# Editing a nanobody against a single-stranded DNA-binding protein

The target is a single-stranded DNA-binding protein from Cytophagales, or possibly one domain of it.

Target sequence: MKISVEKGEAKGFLPDGRHTVTITRIDEGVSEHQNVPYFAAHMESEDGYVDQRFYNSPAGHPIILSLYAAVGIKPEEGKDLDTKQLVGKHLSVEVSDHSYADPATGNERSIRQATGFRAA

The binder is a 121-residue nanobody, numbered sequentially along its chain rather than by an antibody scheme.

Starting sequence: QVQLVESGGGLVQAGGSLRLSCAASGFTVSSYSMRWYRQAPGKEREWVAAIIGIRGSTYYADSVKGRFTISRDNAKNTVYLQMNSLKPEDTAVYYCNVQEKLSRYTAEQYWGQGTQVTVSA

Predicted complex (target, then binder):
């Protein structure tokens, strides 16, 4: 059996509920089906982590702004936000599951999510 | 094959205690996040408690903190939920759960059949 260990992913998922976390990494990408640009914030504490995607889309922009407000960064109209500013920032998040059935097997799966961003 | 079998449920008067057990097979409980959930009729499943990792860190929902204790016996591959100072609001089917991490975002969920806890006034 080959076991891969990646930095930050050696920890397990944070349990449900409210957690104070640090953003330790930002990854960028494009969504699998609709090619929507996103960044993913790796949020961790001593007890685990949650990765949360933030989509660069009209529906996603208010959520991104709430994240920046929670870490104390005020967006300025006419200036781009830099996701690198988020690394090292602290915030409070609510961790939960979004559950779904795997269409191939019927097994229950979950996406771990972070919401409810507040100042630490 | 992952199996979780809960036991220890029953009828108890308010203020009483019960201890639930979750016997696990197909994996080692100390290597995973083990969780208890409950579901009252007509309500969504509610997370109750978790015990995580080799060190066995424990976590509780606010509604049960101070009254419930999650623990495990690694030699028996079993997780427990000690429920004290029970209230009628604790009446629910209690489920043991384990997550198998699939990616940085997703996990596969495994559930037991559940054990009924009924707390009478």
């Amino acid at each position: 059996m080959k076991i891969s260990v990646e930095k930050g992913e050696a920890k397990g998922f944070l349990p449900d509920g409210r957690h104070t976390v640090t953003i330790t990494r930002i990854d960028e990408g494009v969504s699998e089906h609709q090619n929507v640009p996103y960044f993913a914030a790796h949020m961790e504490s001593e007890d685990g982590y949650v990765d949360q995607r933030f989509y660069n889309s009209p529906a996603g922009h208010p959520i991104i702004l709430s994240l920046y407000a929670a870490v104390g960064i005020k967006p300025e109209e006419g200036k781009d936000l830099d996701t690198k500013q988020l690394v090292g920032k602290h915030l409070s998040v609510e961790v939960s599951d979004h559950s779904y059935a795997d269409p191939a097997t019927g097994n229950e799966r979950s996406i771990r999510q972070a919401t409810g961003f507040r100042a630490a | 094959q992952v199996q979780l079998v809960e036991s220890g449920g029953g009828l108890v008067q308010a203020g009483g205690s019960l201890r639930l057990s979750c016997a696990a097979s197909g994996f080692t409980v100390s290597s995973y996040s083990m969780r208890w959930y409950r579901q009252a009729p007509g309500k969504e499943r509610e997370w109750v408690a978790a015990i995580i990792g080799i060190r066995g860190s424990t976590y509780y929902a606010d509604s049960v903190k101070g009254r419930f204790t999650i623990s495990r016996d690694n030699a028996k591959n079993t997780v427990y939920l000690q429920m004290n100072s029970l209230k009628p609001e604790d009446t629910a089917v209690y489920y043991c759960n384990v997550q198998e991490k699939l990616s940085r975002y997703t996990a596969e969920q495994y559930w037991g059949q559940g054990t009924q806890v009924t707390v009478s006034a």

The target's site combines strands bearing Y49, D51 and N107 through R112 with loops bearing F13, P15, D16 and D47. The binder's CDR3 runs along the target's 107–112 strand, pairing backbone to backbone, while CDR2 covers the target's P15 and D47. All structures and effects on binding here are computed predictions, not measurements. Each step edits the best design so far, called the parent sequence.

## 1. L102M+S103V

Q: What happens when neighbouring CDR3 residues take the edits L102M+S103V?

A: The pair is expected to reduce affinity sharply, and the parent sequence stays. The binder's L102 packs against the target's R109, while its S103 only grazes the target's F13 and Y49. The variant cannot be placed with confidence, so there are no new contacts to compare. A more flexible methionine or a β-branched valine may unsettle the loop.

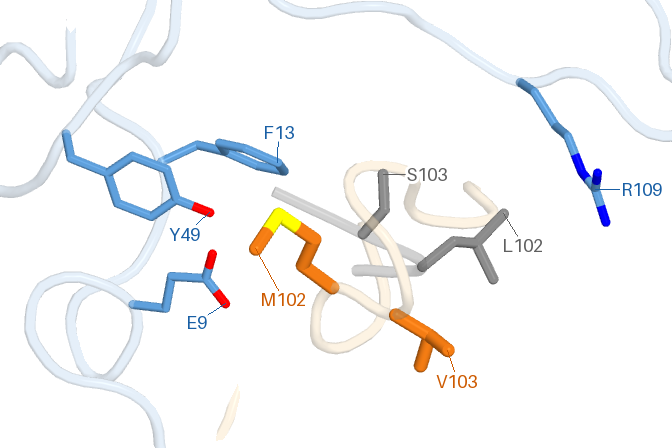
L102M+S103V, laid onto the parent's pose near target F13, Y49 and R109, with old side chains gray, new ones orange and target residues blue. In every panel, a dashed line is a polar contact in that particular model; the text counts only contacts that most of the models share.

## 2. T106V+Q109N

Q: How does T106V+Q109N, removing a hydroxyl and shortening an amide side chain in CDR3, fare?

A: It is expected to enhance affinity and becomes the parent sequence. The binder's T106 merely brushes the target, whereas V106 packs on target R109, whose hydrocarbon stem plausibly suits a nonpolar neighbour. Binder N109 gives up glutamine's packing on target R109 and S110, but keeps the backbone pairing with target E108 and the hydrogen bond to S110. Binder R55 also gains packing on target E46. Neither edit can be credited alone.

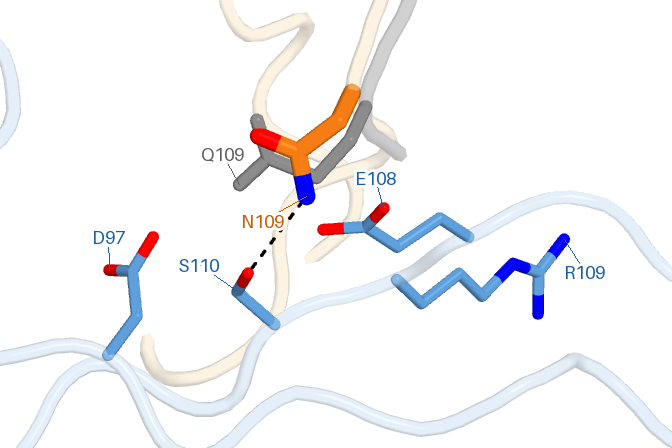
Q109N beside target D97, E108, R109 and S110.

## 3. Y59R+R104W

Q: What follows from Y59R+R104W, which adds a charge to CDR2 and removes one from CDR3?

A: Affinity is expected to fall steeply, so both edits are dropped. Binder R59 still packs on target P15 and H19 and gains a hydrogen bond to H19, but loses tyrosine's packing and hydrogen bond with D47. Binder W104 rests on target D51 yet cannot replace arginine's salt bridges to D27 and D51. Binder S57 loses its bond to target D47 too. Leaving these carboxylates with fewer partners is a likely cost.

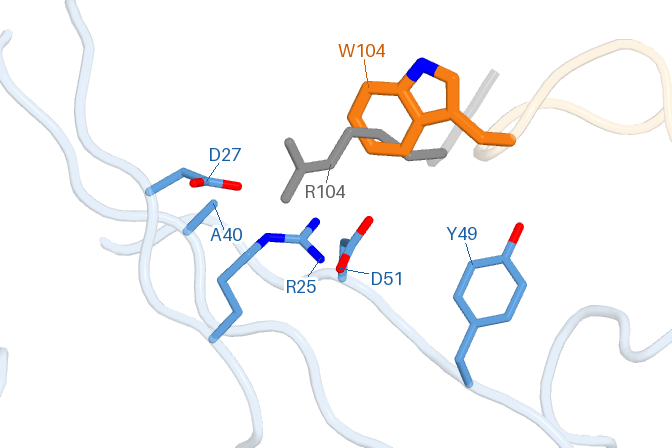
R104W among target R25, D27, Y49 and D51.

## 4. S57R+A107K

Q: What do the added positive charges of S57R+A107K do in CDR2 and CDR3?

A: A large reduction in affinity is expected, and the parent sequence stands. Binder S57 hydrogen-bonds to target D47, but R57 finds no lasting partner, and binder R55 loses its hold on target E46 and D47. Binder K107 keeps alanine's packing on target F13 and backbone bond to S110, while bringing a positive charge close to target R112. Repulsion there and disruption around D47 could both contribute.

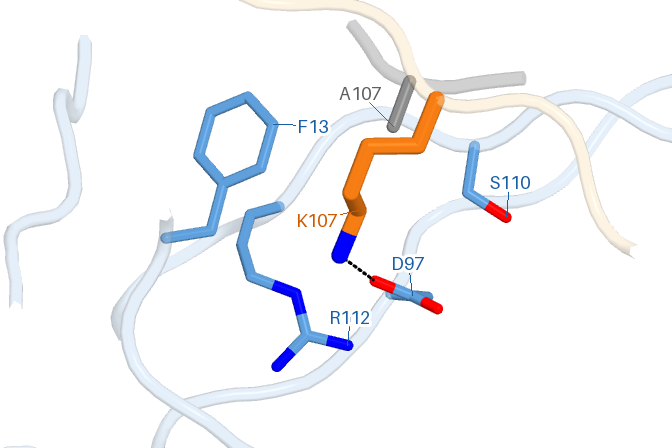
A107K near target F13, D97, S110 and R112.

## 5. G53K+E100R

Q: How does G53K+E100R, placing basic residues in CDR2 and CDR3, compare?

A: This pair is expected to enhance affinity and is carried forward. Neither original residue contacts the target steadily. Afterwards, binder K53 only skims target E9, A10 and G12, and binder R100 still has no steady partner. The contacts do not explain the gain, though a more positive binder may complement the site's many acidic residues.

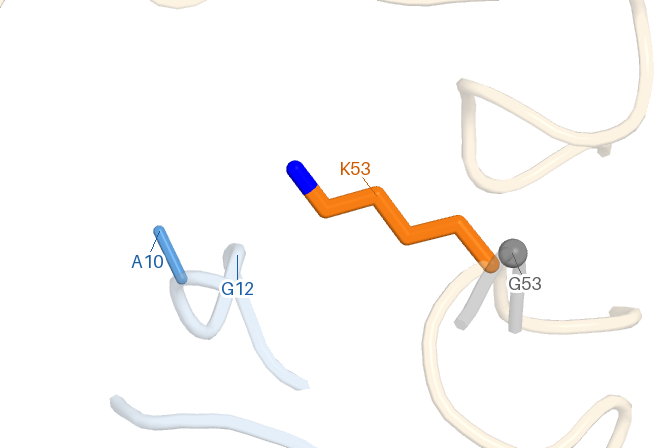
G53K beside target A10 and G12.

## 6. Y59M+N109T

Q: What is the effect of Y59M in CDR2 together with N109T in CDR3?

A: Together they are expected to reduce affinity greatly, and neither is kept. Binder M59 preserves packing on target P15 and H19 but loses D47, having no hydroxyl to offer it. Binder T109 keeps the backbone pairing with target E108 and the bond to S110, but lacks the additional hydrogen bond that N109 now makes to E108. As in step 3, replacing the tyrosine also coincides with binder S57 releasing target D47, suggesting a linked polar network.

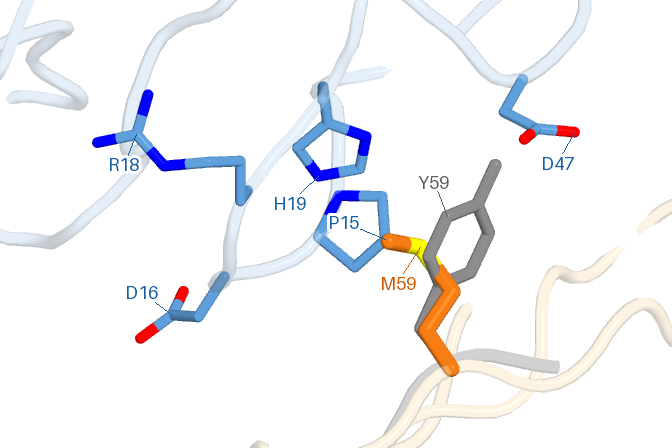
Y59M near target P15, D16, H19 and D47.

## 7. R55Q+E108L

Q: What happens when R55Q+E108L neutralizes one charge in CDR2 and another in CDR3?

A: Affinity is expected to drop sharply, leaving the parent sequence in place. Binder R55 forms salt bridges with target E46 and D47. Binder E108 forms one with target R109 and hydrogen-bonds to target N107. The variant has no reliable predicted placement. Neither glutamine nor leucine can make a salt bridge, so two anchors may be failing at once.

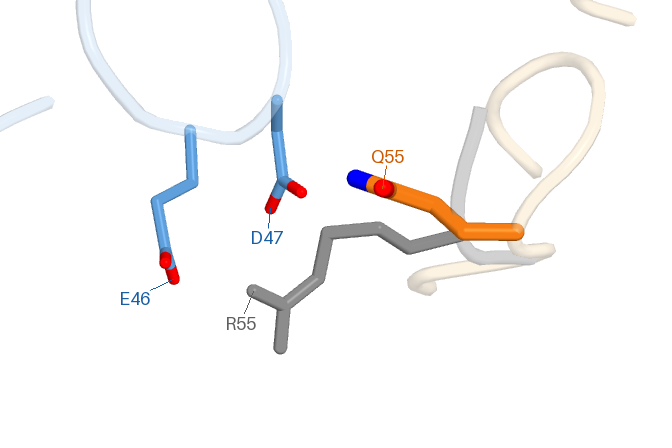
R55Q, laid onto the parent's pose, beside target E46 and D47.

## 8. R35K+A107F

Q: How does R35K+A107F, swapping a basic residue in CDR1 and adding a ring in CDR3, fare?

A: It is expected to reduce affinity and is set aside. Binder K35 reproduces arginine's salt bridges to target D16 and D97. Binder F107 retains alanine's contacts and adds packing on target R112. Elsewhere, binder Q99 gains a hydrogen bond to target R112, while binder E108 stops packing on target R109. The ring may crowd its neighbours, but the contacts give no clear cause.

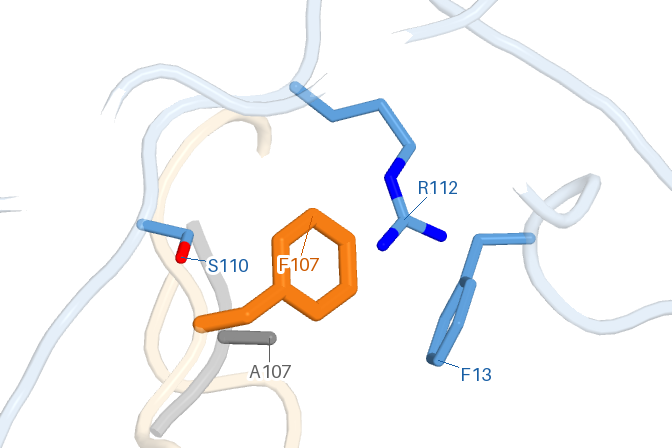
A107F near target F13, S110 and R112.

## 9. I54N+E108Q

Q: What comes of introducing amides into CDR2 and CDR3 with I54N+E108Q?

A: The expected result is a large reduction in affinity, so the parent sequence remains. Binder N54 loses isoleucine's packing on target K11. Binder Q108 trades glutamate's contacts with target N107 and R109, including the salt bridge, for a hydrogen bond to the backbone of target E108. Binder L102 and V106 also leave target R109, and binder Y105 loses its backbone bond to target R112. The negative charge may help hold CDR3 in place, although it is not tested alone.

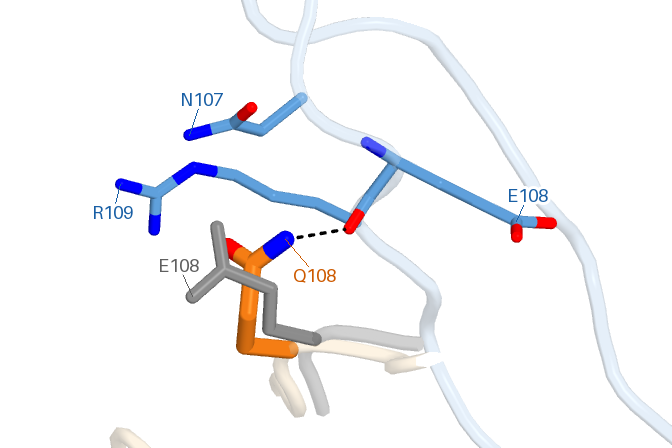
E108Q beside target N107, E108 and R109.

## 10. A107L

Q: What does A107L do by itself in CDR3?

A: It is expected to leave affinity about the same and is not adopted. Binder L107 keeps the packing on target F13 and backbone bond to S110, and reaches R112, to which binder Q99 gains a hydrogen bond. Meanwhile, binder E108 loses packing on target N107 and R109. Gains and losses may cancel: leucine fits here without a net benefit.

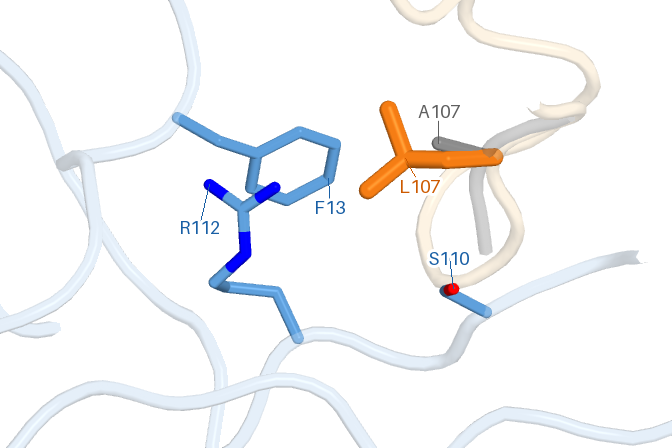
A107L near target F13, S110 and R112.

## 11. A107I+E108G

Q: How do the adjacent CDR3 edits A107I+E108G play out?

A: They are expected to reduce affinity severely and are discarded. In the parent sequence, these residues pair with the backbone of target S110 and grip target N107 and R109. No dependable binding arrangement emerges for the variant. Glycine removes the carboxylate and may loosen the strand, consistent with steps 7 and 9, though isoleucine's branching could also matter.

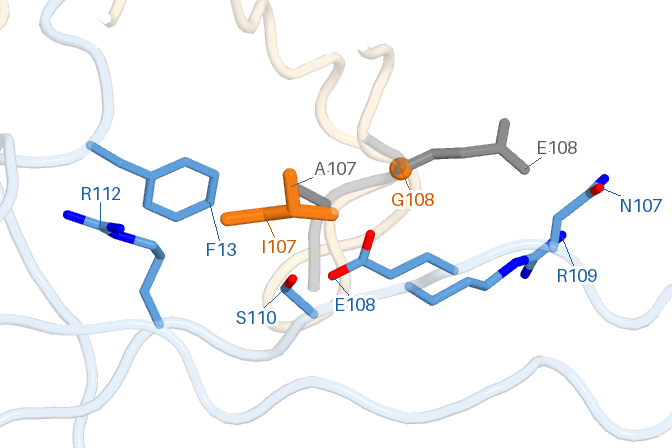
A107I+E108G near target F13, N107, R109, S110 and R112.

## 12. I54M+S57Y

Q: What happens when CDR2 takes I54M+S57Y?

A: Affinity is expected to fall a long way, and the parent sequence is retained. Binder I54 packs on target K11 and binder S57 hydrogen-bonds to target D47, but neither replacement makes steady contact. The whole binder shifts, with its R55 losing the salt bridge to target D47, its Y59 the packing on D47, and its R104 the packing on target D51. Together with step 4, this suggests limited room at position 57.

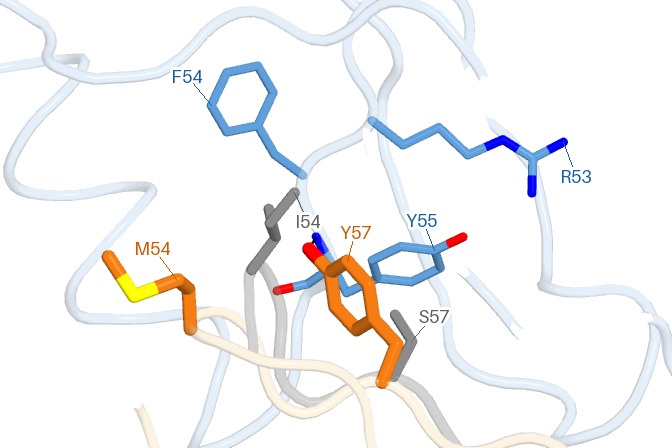
I54M+S57Y, with the old binder laid onto the new pose, near target R53, F54 and Y55.

## 13. R104H

Q: How does the single CDR3 edit R104H compare?

A: Histidine is expected to reduce affinity, so arginine stays. Binder R104 forms salt bridges with target D27 and D51, despite the nearby positive charge of target R25. Shorter and mostly neutral, H104 makes only glancing contacts, and binder Y105 loses its packing on target R53. This isolated edit suggests that the acidic pair favors a long, positive side chain.

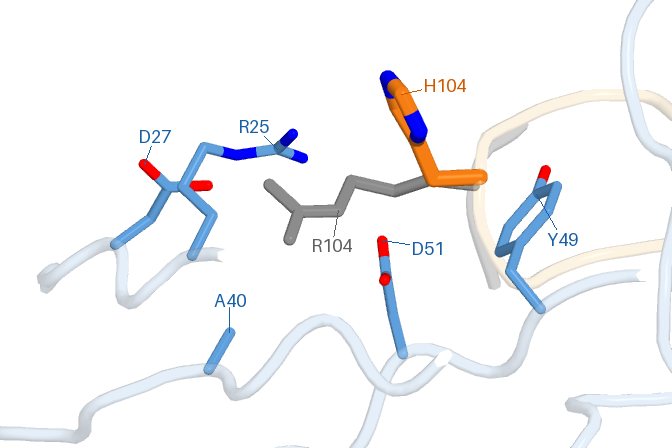
R104H among target R25, D27, Y49 and D51.

## 14. S33M

Q: What is the effect of S33M in CDR1?

A: Methionine is expected to enhance affinity, and this variant becomes the parent sequence. Binder S33 scarcely reaches target F13, whereas M33 packs on target P15. A flexible, nonpolar chain suits proline's hydrocarbon ring, and this contact apparently outweighs binder A107's lost packing on target F13.

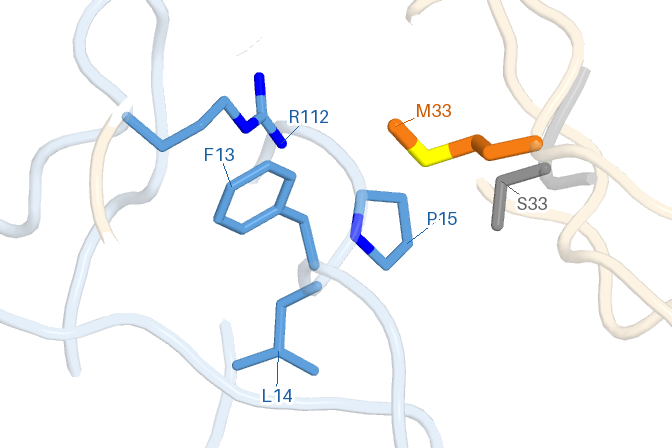
S33M near target F13, L14, P15 and R112.

## 15. M33F+A107S

Q: What follows from M33F+A107S, adding a ring to CDR1 and a hydroxyl to CDR3?

A: A steep reduction in affinity is expected, and both edits are dropped. Binder F33 packs on target F13 and R112 as well as P15, and binder S107 keeps the backbone bond to target S110. However, binder Y105 loses its backbone bond to target R112, and binder N109 loses a hydrogen bond to target E108. The ring may be displacing CDR3, although serine could share responsibility.

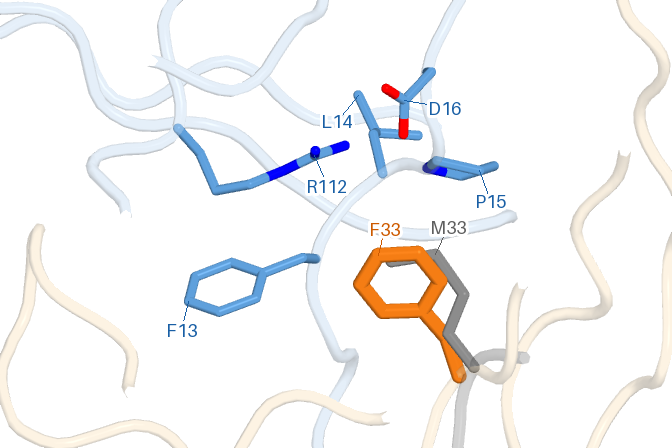
M33F near target F13, P15, D16 and R112.

## 16. K101R+S103N

Q: How does CDR3 respond to K101R+S103N?

A: Little change in affinity is expected, so the parent sequence stays. Like lysine, binder R101 packs on target F13 and hydrogen-bonds to Y49, while binder N103 touches both as lightly as serine does. Binder A107 regains packing on target F13 without evident benefit. Either long basic residue seems to serve at 101.

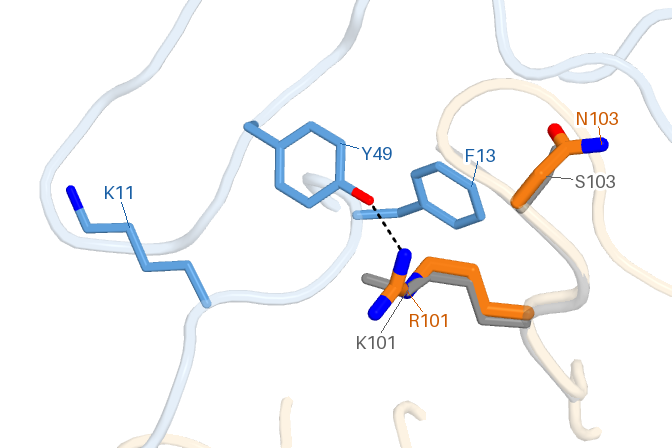
K101R+S103N near target K11, F13 and Y49.

## 17. R35K+S57N

Q: What does R35K in CDR1 do when paired with S57N in CDR2?

A: Affinity is expected to hold roughly steady, and the pair is not adopted. Binder K35 again keeps the salt bridges to target D16 and D97. Binder N57 packs on and hydrogen-bonds to target D47, which S57 now only grazes, but binder Y37 loses its bond to target D16. Lysine's apparent tolerance hints that A107F drives the loss in step 8, though the backgrounds differ.

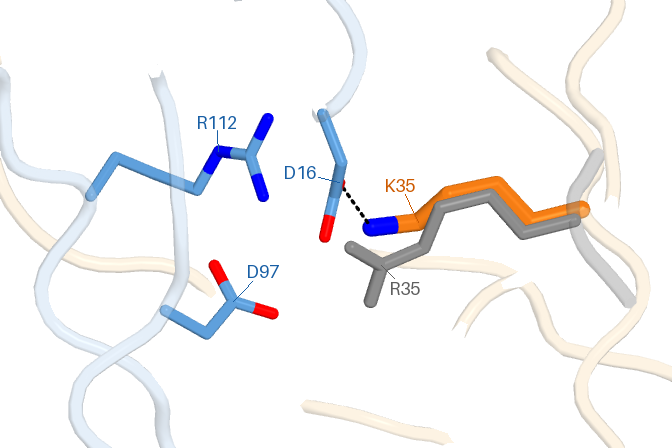
R35K near target D16, D97 and R112.

## 18. I54S

Q: What happens when I54S shrinks a CDR2 side chain?

A: It is expected to leave affinity essentially unchanged and is not kept. In this parent sequence, binder I54 only brushes target E9, and S54 does the same. The position appears peripheral, which casts suspicion on the partner edits in steps 9 and 12 without proving them responsible.

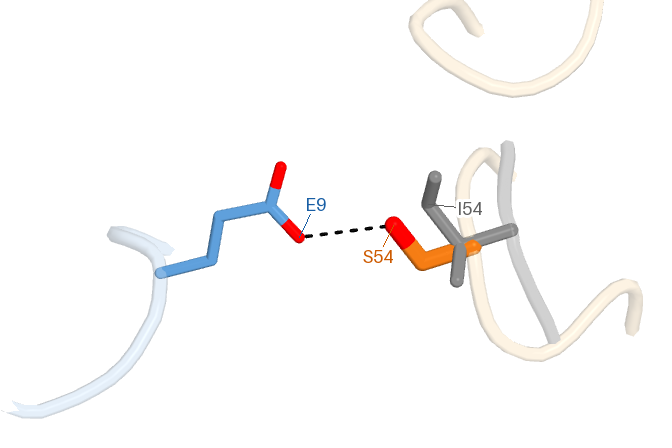
I54S beside target E9.

## The final design and what the target favors

The best design comes from step 14 and carries S33M+G53K+E100R+T106V+Q109N. Its interface is confidently predicted, and it is expected to have much higher affinity than the starting design.

Final sequence: QVQLVESGGGLVQAGGSLRLSCAASGFTVSSYMMRWYRQAPGKEREWVAAIIKIRGSTYYADSVKGRFTISRDNAKNTVYLQMNSLKPEDTAVYYCNVQRKLSRYVAENYWGQGTQVTVSA

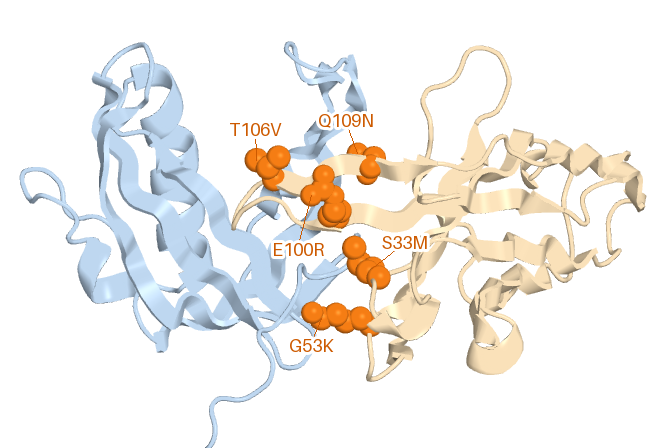
The final complex, with the target pale blue, the binder pale orange and side chains that differ from the start as orange spheres.

The predictions favor a CDR3 that pairs with the target's backbone at E108, S110 and R112, using binder positions 109, 107 and 105. They also favor complementary charges: binder R104 for target D27 and D51, binder R55 for target E46 and D47, and binder E108 for target R109. Arginine or lysine suits binder position 35, facing target D16 and D97, and position 101, facing target F13 and Y49.

Target P15 favors nonpolar cover from binder M33 and Y59, whose hydroxyl also serves target D47. Binder L102 and V106 cover target R109. V106 with N109, and K53 with R100, are supported only as pairs.

The predictions argue against replacing binder R104, E108 or Y59, putting bulky residues at 57, adding aromatic rings at 33 or 107, or placing lysine at 107 beside target R112. Except for R104, those cautions rest on paired edits. Extra packing appears worthwhile only when the strand pairing and salt bridges survive it.